# Nanobody substitutions against a Flavobacteriaceae thioredoxin

Target, thiol reductase thioredoxin from Flavobacteriaceae: MKSILVTVLFICSSMIFSQEFNKEITLENGKKFLLGKINLDGLNSEPYQAWFQQQHESYDVDETLIKVIKKPLKGHQIKLFLGTWCGDSKREVPRIIKILETANFPMKKLEIVALDRRKGLVKTSPTGEEQGLNIIKVPTIIFFKDGKEVNRIVESPIESLEEDTVQIVSGKPYTPNYATLSKTK

Starting nanobody, numbered sequentially along the chain: QVQLQESGGGLVQAGGSLRLSCTYSGQFASIEPMGWFRQAPGKERETVATIGIGGRSTQYADAVKGRFTISRDNAKDTVYLEMNSLKPEDTAVYYCASLYYSYNGYVPDNWGQGTQVTVSS

A model of the two together, with the target as the first chain:
């Protein structure tokens, strides 16, 4: 009985690792969304690939600004919060991914988290990655250096994803959208 | 921080042209958005034009659209304001400034000393 119990726990642990990414929720109306930790394989799968690939392919990256971004960006970690049901996320997320790829950002330093749309659960994850980060809009792109938040892009850029990123990763002053809302209790 | 020096101001007849230059010093000037501002006697300082870091994103005050052009050359650490079809109401002290981005607009960070532009009728 002890040997069988140990074997079952070992098998269950292995299966838990395979379930960690790209969880999908299907609503009663048949609409689907991703929830929790995701990766690019999830975004390149149906039904998300249509908007992801369209926006990713059509975005003209500012190569001049990529040259400025590339070196300082390497020292950062990025947390990207999105809703696969959100129009602003569908627009901006493929674009920021293309920017990071063009800048040769180490993609293992990018954490992507999909948030809920269901009533009472909006902008939450069941594993709680958003907790303590004041995620009030999606997408939210948070830049960290040495474990400390440097700044964030909230919902959309002020000027452009590249110009905003230059300011953030260079340590220049930058005031994100909704900054006054993030300061309330 | 960033130091800014305007040049190219002066007296010009209405309908004439003038080119303002702003040289900037400091390691960060090529990664800062820039702007031209002006202040006429008895009036508040107003935005004339702004330019993004890459030199492609530009904005203009309505009063100068089609007549003024902002540009930058980061190799020379210089931002320019090409002013054409000048009017007496363009008479002001023109200021160069470095900016940063905020949700409620571009915020001036560092200012030059200003250069006088006088347009006679």
């Amino acid at each position: 009985m002890k040997s069988i119990l140990v074997t079952v726990l070992f098998i269950c642990s292995s299966m838990i690792f395979s379930q960690e990414f790209n969880k999908e929720i299907t609503l009663e109306n048949g609409k689907k969304f991703l929830l929790g930790k995701i990766n690019l394989d999830g975004l390149n799968s149906e039904p998300y690939q249509a908007w992801f690939q369209q926006q990713h392919e059509s975005y003209d990256v500012d190569e001049t600004l990529i040259k400025v971004i590339k070196k300082p960006l390497k020292g950062h970690q990025i947390k990207l919060f999105l809703g696969t049901w959100c129009g602003d996320s569908k627009r901006e997320v493929p674009r920021i991914i293309k920017i990071l790829e063009t800048a040769n950002f180490p993609m293992k330093k990018l954490e992507i988290v999909a948030l809920d749309r269901r009533k009472g659960l909006v902008k939450t994850s069941p594993t709680g990655e958003e907790q303590g980060l004041n995620i009030i809009k999606v997408p939210t792109i948070i830049f960290f250096k040495d474990g400390k938040e440097v700044n964030r892009i909230v919902e959309s850029p002020i000027e452009s994803l590249e110009e905003d990123t230059v300011q953030i990763v260079s340590g220049k002053p930058y005031t994100p959208n909704y900054a006054t809302l993030s300061k309330t209790k | 921080q960033v130091q800014l020096q305007e040049s190219g101001g002066g007296l010009v007849q209405a309908g004439g042209s003038l080119r303002l230059s702003c040289t900037y010093s400091g390691q960060f000037a090529s990664i800062e958005p820039m702007g031209w501002f002006r202040q006429a006697p008895g009036k508040e300082r107003e935005t004339v034009a702004t330019i993004g870091i890459g030199g492609r994103s530009t904005q203009y005050a309505d009063a100068v659209k089609g007549r003024f052009t902002i540009s930058r050359d980061n190799a020379k650490d210089t931002v320019y304001l090409e002013m054409n079809s000048l009017k007496p109401e363009d008479t002001a002290v023109y200021y160069c400034a470095s900016l940063y981005y905020s949700y409620n607009g571009y915020v001036p960070d560092n200012w030059g000393q200003g250069t006088q532009v006088t347009v006679s009728s």

All structures and effects on binding described here are computed, and none has been measured.

## Round 1: p.Gly54Ser

The CDR2 substitution p.Gly54Ser is predicted to strengthen binding. Glycine only grazes the target's Leu65 and Glu163, whereas serine rests against Leu65 and hydrogen-bonds to the target's Asp62. A small hydroxyl side chain probably suits this spot, where acidic groups border a hydrophobic one. The variant becomes the template, the best design so far and the basis for further substitutions.

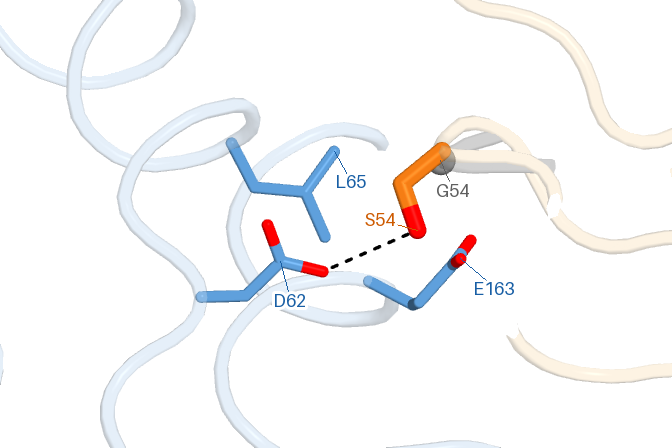
The p.Gly54Ser site near Asp62, Leu65 and Glu163, with the old residue in gray, the new one in orange and target residues in blue. Only one of the repeated predictions is pictured each time, with dashes for its possible hydrogen bonds; the text counts only contacts that most of the models share.

## Round 2: p.Ile31Phe and p.Tyr106Phe

Together, p.Ile31Phe in CDR1 and p.Tyr106Phe in CDR3 are predicted to destabilize the complex severely, and no reliable pose emerges. In the template, Ile31 lies against the target's Val68 and Val166, while Tyr106 hydrogen-bonds to the target's Glu159. Crowding at position 31 or loss of the tyrosine hydroxyl could be responsible. Neither substitution is kept.

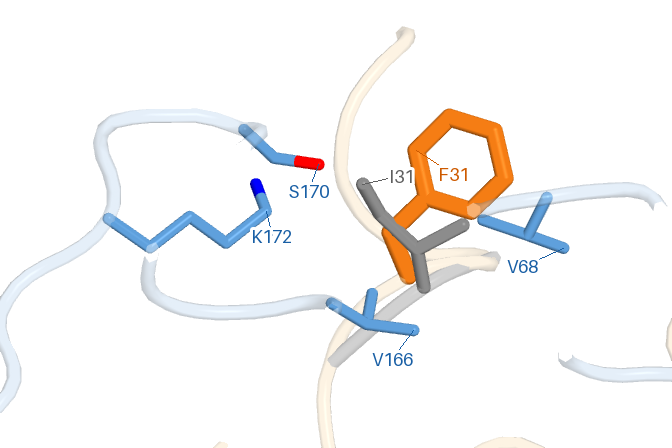
Position 31 with p.Ile31Phe, beside the target's Val68, Val166, Ser170 and Lys172.

## Round 3: p.Ser54Phe

Binding is predicted to weaken with p.Ser54Phe. The ring reaches the target's Thr64, Leu65 and Val68, but serine's hydrogen bond to Asp62 disappears, as does the bond from the binder's Ile53 backbone to the target's Glu163. The added packing apparently cannot repay these polar losses, and serine stays.

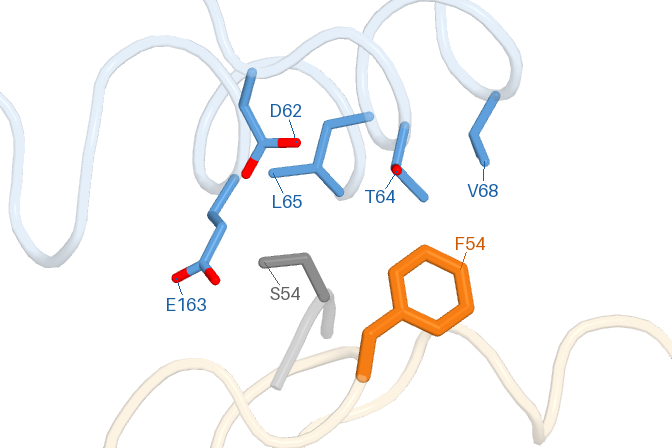
The p.Ser54Phe site among the target's Asp62, Thr64, Leu65, Val68 and Glu163.

## Round 4: p.Ser102Gln

In CDR3, p.Ser102Gln is predicted to weaken binding greatly. Serine makes only glancing contact with the target's Ile158 and Thr175, and the variant cannot be placed with confidence. However, the binder's flanking Tyr101 and Tyr103 both form backbone hydrogen bonds with the target's Thr175, a pairing that a longer side chain may disturb. The template is unchanged.

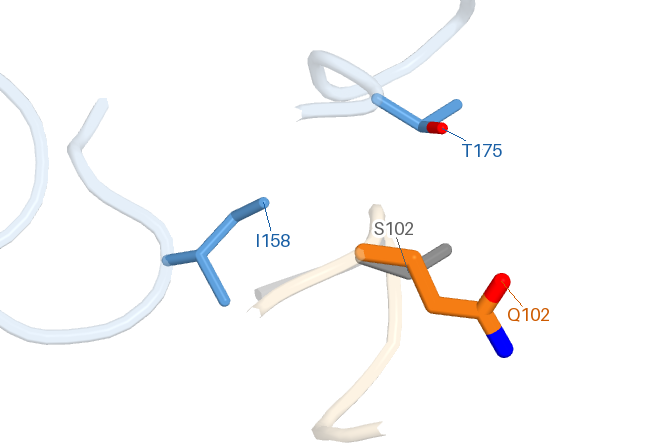
The p.Ser102Gln site, with target residues Ile158 and Thr175.

## Round 5: p.Ser102Asp

At the same position, p.Ser102Asp is predicted to destabilize the complex markedly, again without a dependable pose. Aspartate is shorter than glutamine and carries a charge, so the shared outcome suggests that little beyond serine fits beside the target's Ile158 and Thr175, or that serine helps shape CDR3. Serine is retained.

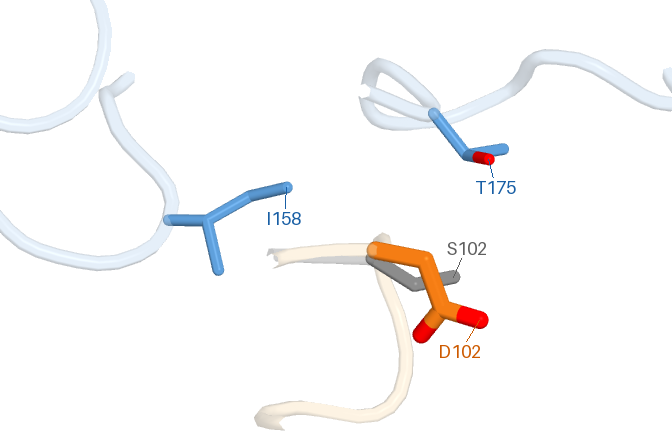
The p.Ser102Asp site, with target residues Ile158 and Thr175.

## Round 6: p.Ser54Asn and p.Tyr101Phe

Combining p.Ser54Asn with p.Tyr101Phe is predicted to weaken binding sharply, leaving the pose uncertain. The binder's Tyr101 normally nestles among the target's Ile158, Glu159, Glu163, Gln167 and Tyr174 and hydrogen-bonds to Glu163. Phenylalanine keeps the ring but lacks the hydroxyl, while asparagine may not reproduce serine's bond to the target's Asp62. The two effects cannot be separated, and the pair is discarded.

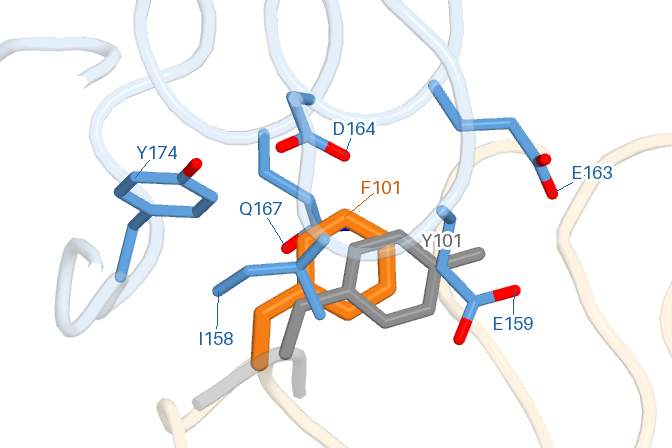
Position 101 with p.Tyr101Phe, among the target's Ile158, Glu159, Glu163, Asp164, Gln167 and Tyr174.

## Round 7: p.Met34Ser and p.Ser57Pro

The pair p.Met34Ser in CDR1 and p.Ser57Pro in CDR2 is predicted to stabilize the complex. Position 34 has no persistent target contact before or after, and proline gives up serine's hydrogen bond to the target's Glu159. Nearby, the binder's Ser54 trades Asp62 for side-chain and backbone hydrogen bonds to the target's Glu163, and the binder's Arg56 gains a salt bridge with Glu159. The benefit may come from CDR2 settling differently, although neither substitution can be credited alone. Both enter the template.

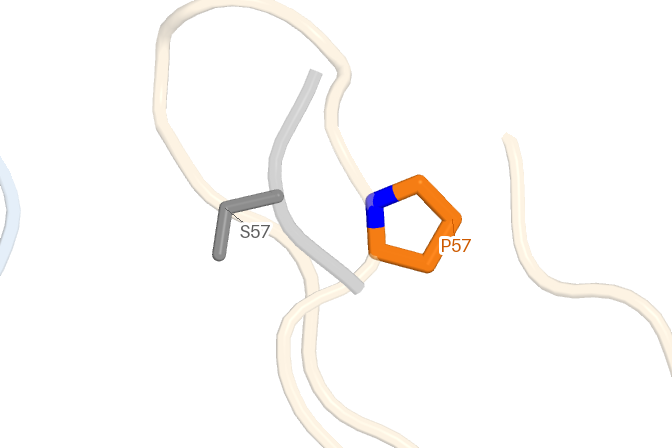
The p.Ser57Pro site, with the old binder overlaid on the new pose and no target residue near enough to draw.

## Round 8: p.Ile53Ala

A large destabilization of the complex is predicted for p.Ile53Ala, which yields no trustworthy pose. This CDR2 isoleucine presses against Leu65, Glu163 and Val166 on the target's helices, and its backbone hydrogen-bonds to Glu163. Alanine's methyl group is probably too small to cover that surface, so isoleucine remains.

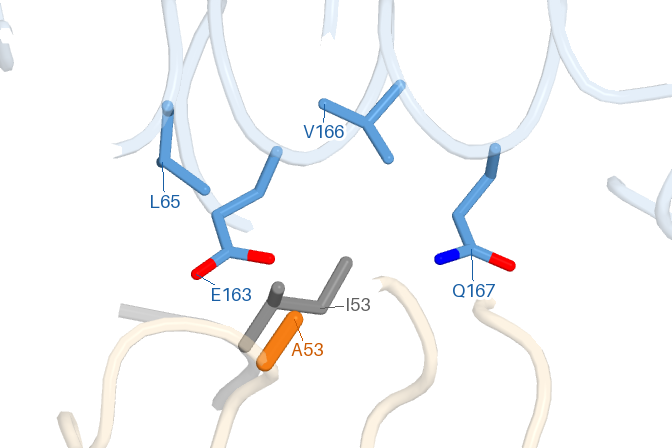
The p.Ile53Ala site facing the target's Leu65, Glu163, Val166 and Gln167.

## Round 9: p.Ile31Val

Predicted binding is essentially unchanged by p.Ile31Val. Isoleucine's packing against the target's Val68, Val166 and Lys172 gives way to a backbone hydrogen bond with Gln167. A slightly smaller branched residue thus seems tolerable, but it offers no advantage and the template keeps isoleucine.

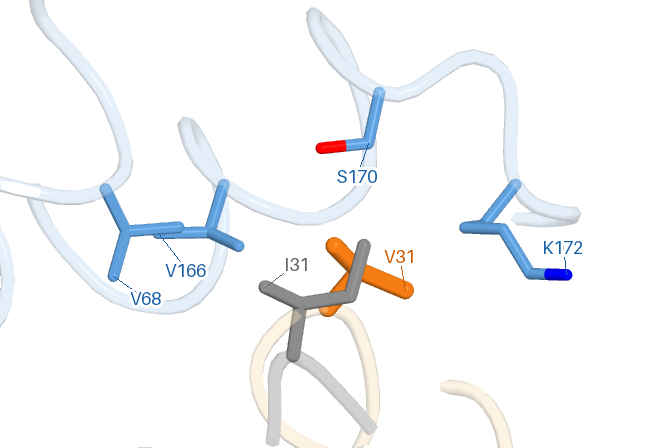
The p.Ile31Val site beside the target's Val68, Val166, Ser170 and Lys172.

## Round 10: p.Phe28Arg and p.Tyr100Arg

Introducing p.Phe28Arg in CDR1 and p.Tyr100Arg in CDR3 is predicted to weaken binding substantially. Position 28 loses a faint contact with the target's Lys172, while Arg100 preserves tyrosine's packing against the target's Pro173 and adds a hydrogen bond to Thr175. These contacts do not explain the loss. Positive charge near Lys172, or removal of rings that support the binder's loops, might contribute. Both substitutions are dropped.

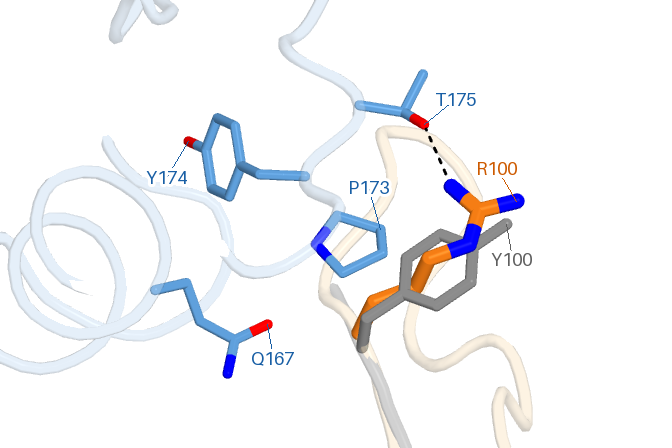
Position 100 with p.Tyr100Arg, near the target's Gln167, Pro173, Tyr174 and Thr175.

## Round 11: p.Ile53Leu and p.Tyr103Leu

The complex is predicted to be strongly destabilized by p.Ile53Leu with p.Tyr103Leu, and its arrangement becomes uncertain. Leucine branches differently from isoleucine and may fit the target's Leu65 and Val166 less well. It also lacks the flat ring with which the binder's Tyr103 covers the target's Thr175 and Asn177. Either change could account for the result, and neither is adopted.

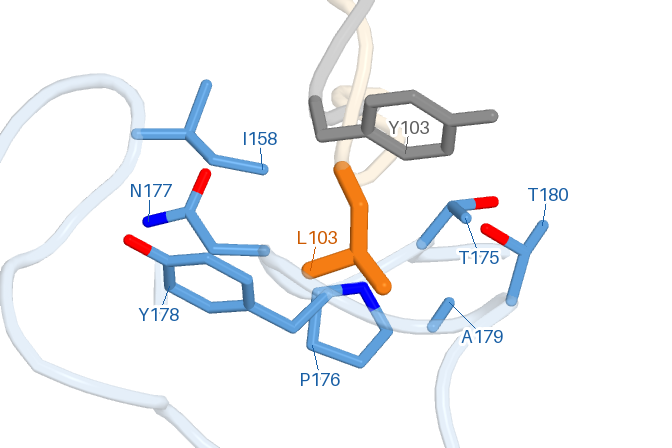
The p.Tyr103Leu site, with the variant overlaid on the earlier pose near the target's Ile158 and Thr175 through Thr180.

## Round 12: p.Glu32Ser

In CDR1, p.Glu32Ser is predicted to strengthen binding. Glutamate packs and forms a salt bridge with the target's Lys172, which serine merely brushes, but the binder's Asp109 now takes over the bridge. The lysine may be better served by this partner once a competing carboxylate is gone. Ser32 joins the template.

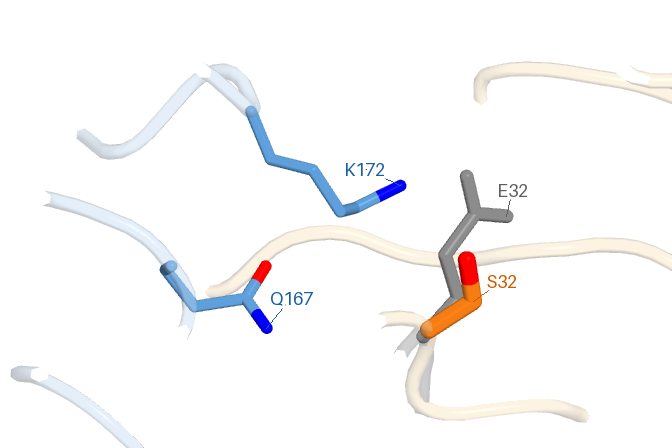
The p.Glu32Ser site, with target residues Gln167 and Lys172.

## Round 13: p.Arg56Lys

The CDR2 substitution p.Arg56Lys is predicted to leave the stability of the complex about the same. Lysine does not sustain arginine's salt bridge with the target's Glu159, while the binder's Ser32 gains a hydrogen bond to the target's Lys172. The changes may offset each other, or the bridge may contribute little. Arginine stays.

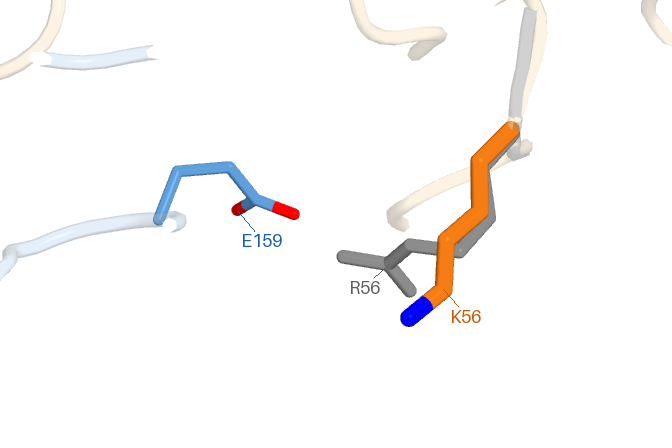
The p.Arg56Lys site, with target residue Glu159.

## Round 14: p.Ile31Trp

Binding is predicted to weaken considerably with p.Ile31Trp. The backbone bond to the target's Gln167 survives, but the side chain leaves Val166, Ser170 and Lys172 for Leu65 and Val68. The binder's Phe28 gains contact with the target's Ser170, and its Pro33 loses contact with Gln167. Tryptophan seems too bulky for the site and may displace CDR1, which would fit the results with valine and phenylalanine. The template stands.

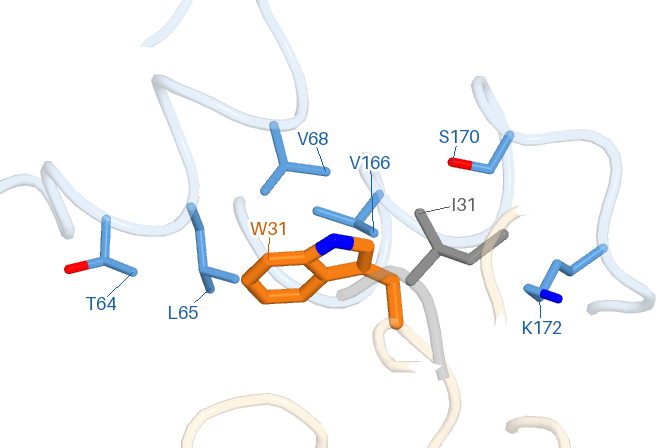
The p.Ile31Trp site among the target's Thr64, Leu65, Val68, Val166, Ser170 and Lys172.

## Round 15: p.Tyr101Arg

For p.Tyr101Arg, the prediction is a greatly destabilized complex with no credible pose. Although the target's Glu159 and Glu163 might attract arginine, tyrosine both bonds to Glu163 and packs against Ile158, Gln167 and Tyr174. Taken with the earlier phenylalanine variant, this suggests that the site needs a ring and a hydroxyl together, though only arginine is tested alone. Tyrosine is kept.

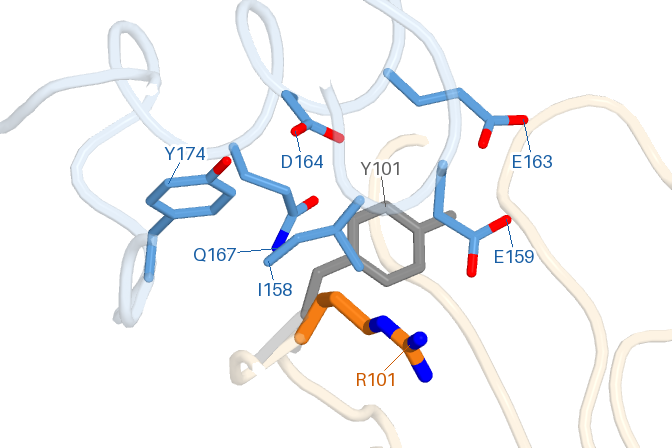
The p.Tyr101Arg site among the target's Ile158, Glu159, Glu163, Asp164, Gln167 and Tyr174.

## Round 16: p.Pro57Ser and p.Asn104Arg

Reverting CDR2 with p.Pro57Ser while adding p.Asn104Arg in CDR3 is predicted to stabilize the complex. Serine recovers the hydrogen bond to the target's Glu159 that proline cannot make, and arginine just reaches the target's Thr180, where asparagine has no lasting contact. The binder's Arg56 bridges to Asp62, Ser32 bonds to Lys172, and Ile53 meets Gln167. Meanwhile, the binder's Ile53 and Ser54 lose contact with Leu65, and Pro33 with Gln167. The added polar contacts may outweigh the lost packing, but each substitution's share is unknown. Both are carried forward.

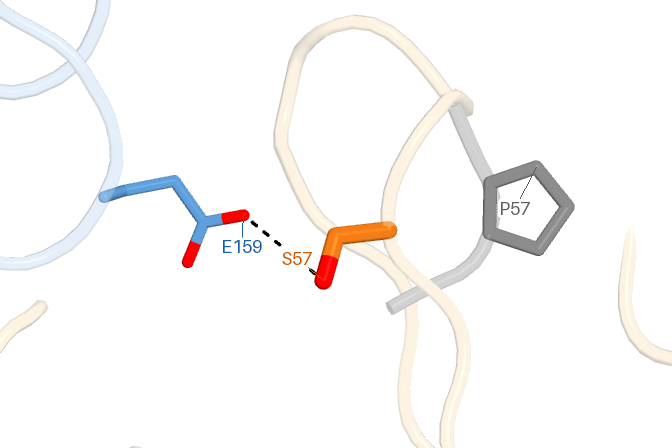
The p.Pro57Ser site, with target residue Glu159.

## The resulting design and what the target favors

The best design carries p.Glu32Ser, p.Met34Ser, p.Gly54Ser and p.Asn104Arg. It has a confidently modelled interface and is predicted to bind far more strongly than the starting nanobody.

Its sequence is: QVQLQESGGGLVQAGGSLRLSCTYSGQFASISPSGWFRQAPGKERETVATIGISGRSTQYADAVKGRFTISRDNAKDTVYLEMNSLKPEDTAVYYCASLYYSYRGYVPDNWGQGTQVTVSS

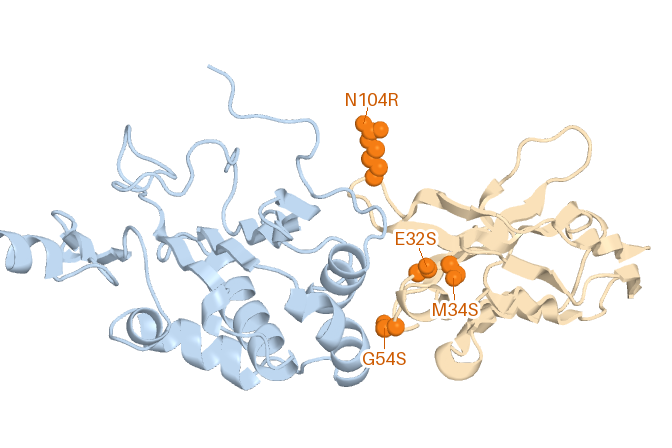
The final complex, with the target in pale blue, the binder in pale orange and side chains that differ from the start as orange spheres.

The predictions favor a CDR3 that pairs its backbone with the target's Thr175. Tyrosine at binder position 101 fills the site between the target's Ile158, Glu163 and Tyr174, and a small serine suits position 102. The binder's Tyr100, Tyr103 and Tyr106 engage the target's Pro173, Thr175 through Asn177, and Glu159, respectively, although each is tested only alongside another substitution.

Against the target's helices around Val166, the models prefer branched aliphatic residues: isoleucine at binder position 53, and isoleucine or valine at 31. The acidic Asp62, Glu159 and Glu163 are met by the binder's Ser54, Arg56 and Ser57, with position 54 favoring a small hydrogen-bond donor and the other two appearing more tolerant. For the target's Lys172, the favored arrangement is serine at binder position 32 with Asp109 supplying the charge. The individual value of the binder's Ser34 and Arg104 remains unresolved.

The predictions argue against bulky rings at binder positions 31 and 54, shortening Ile53, enlarging Ser102, and replacing the CDR3 tyrosines, especially Tyr101.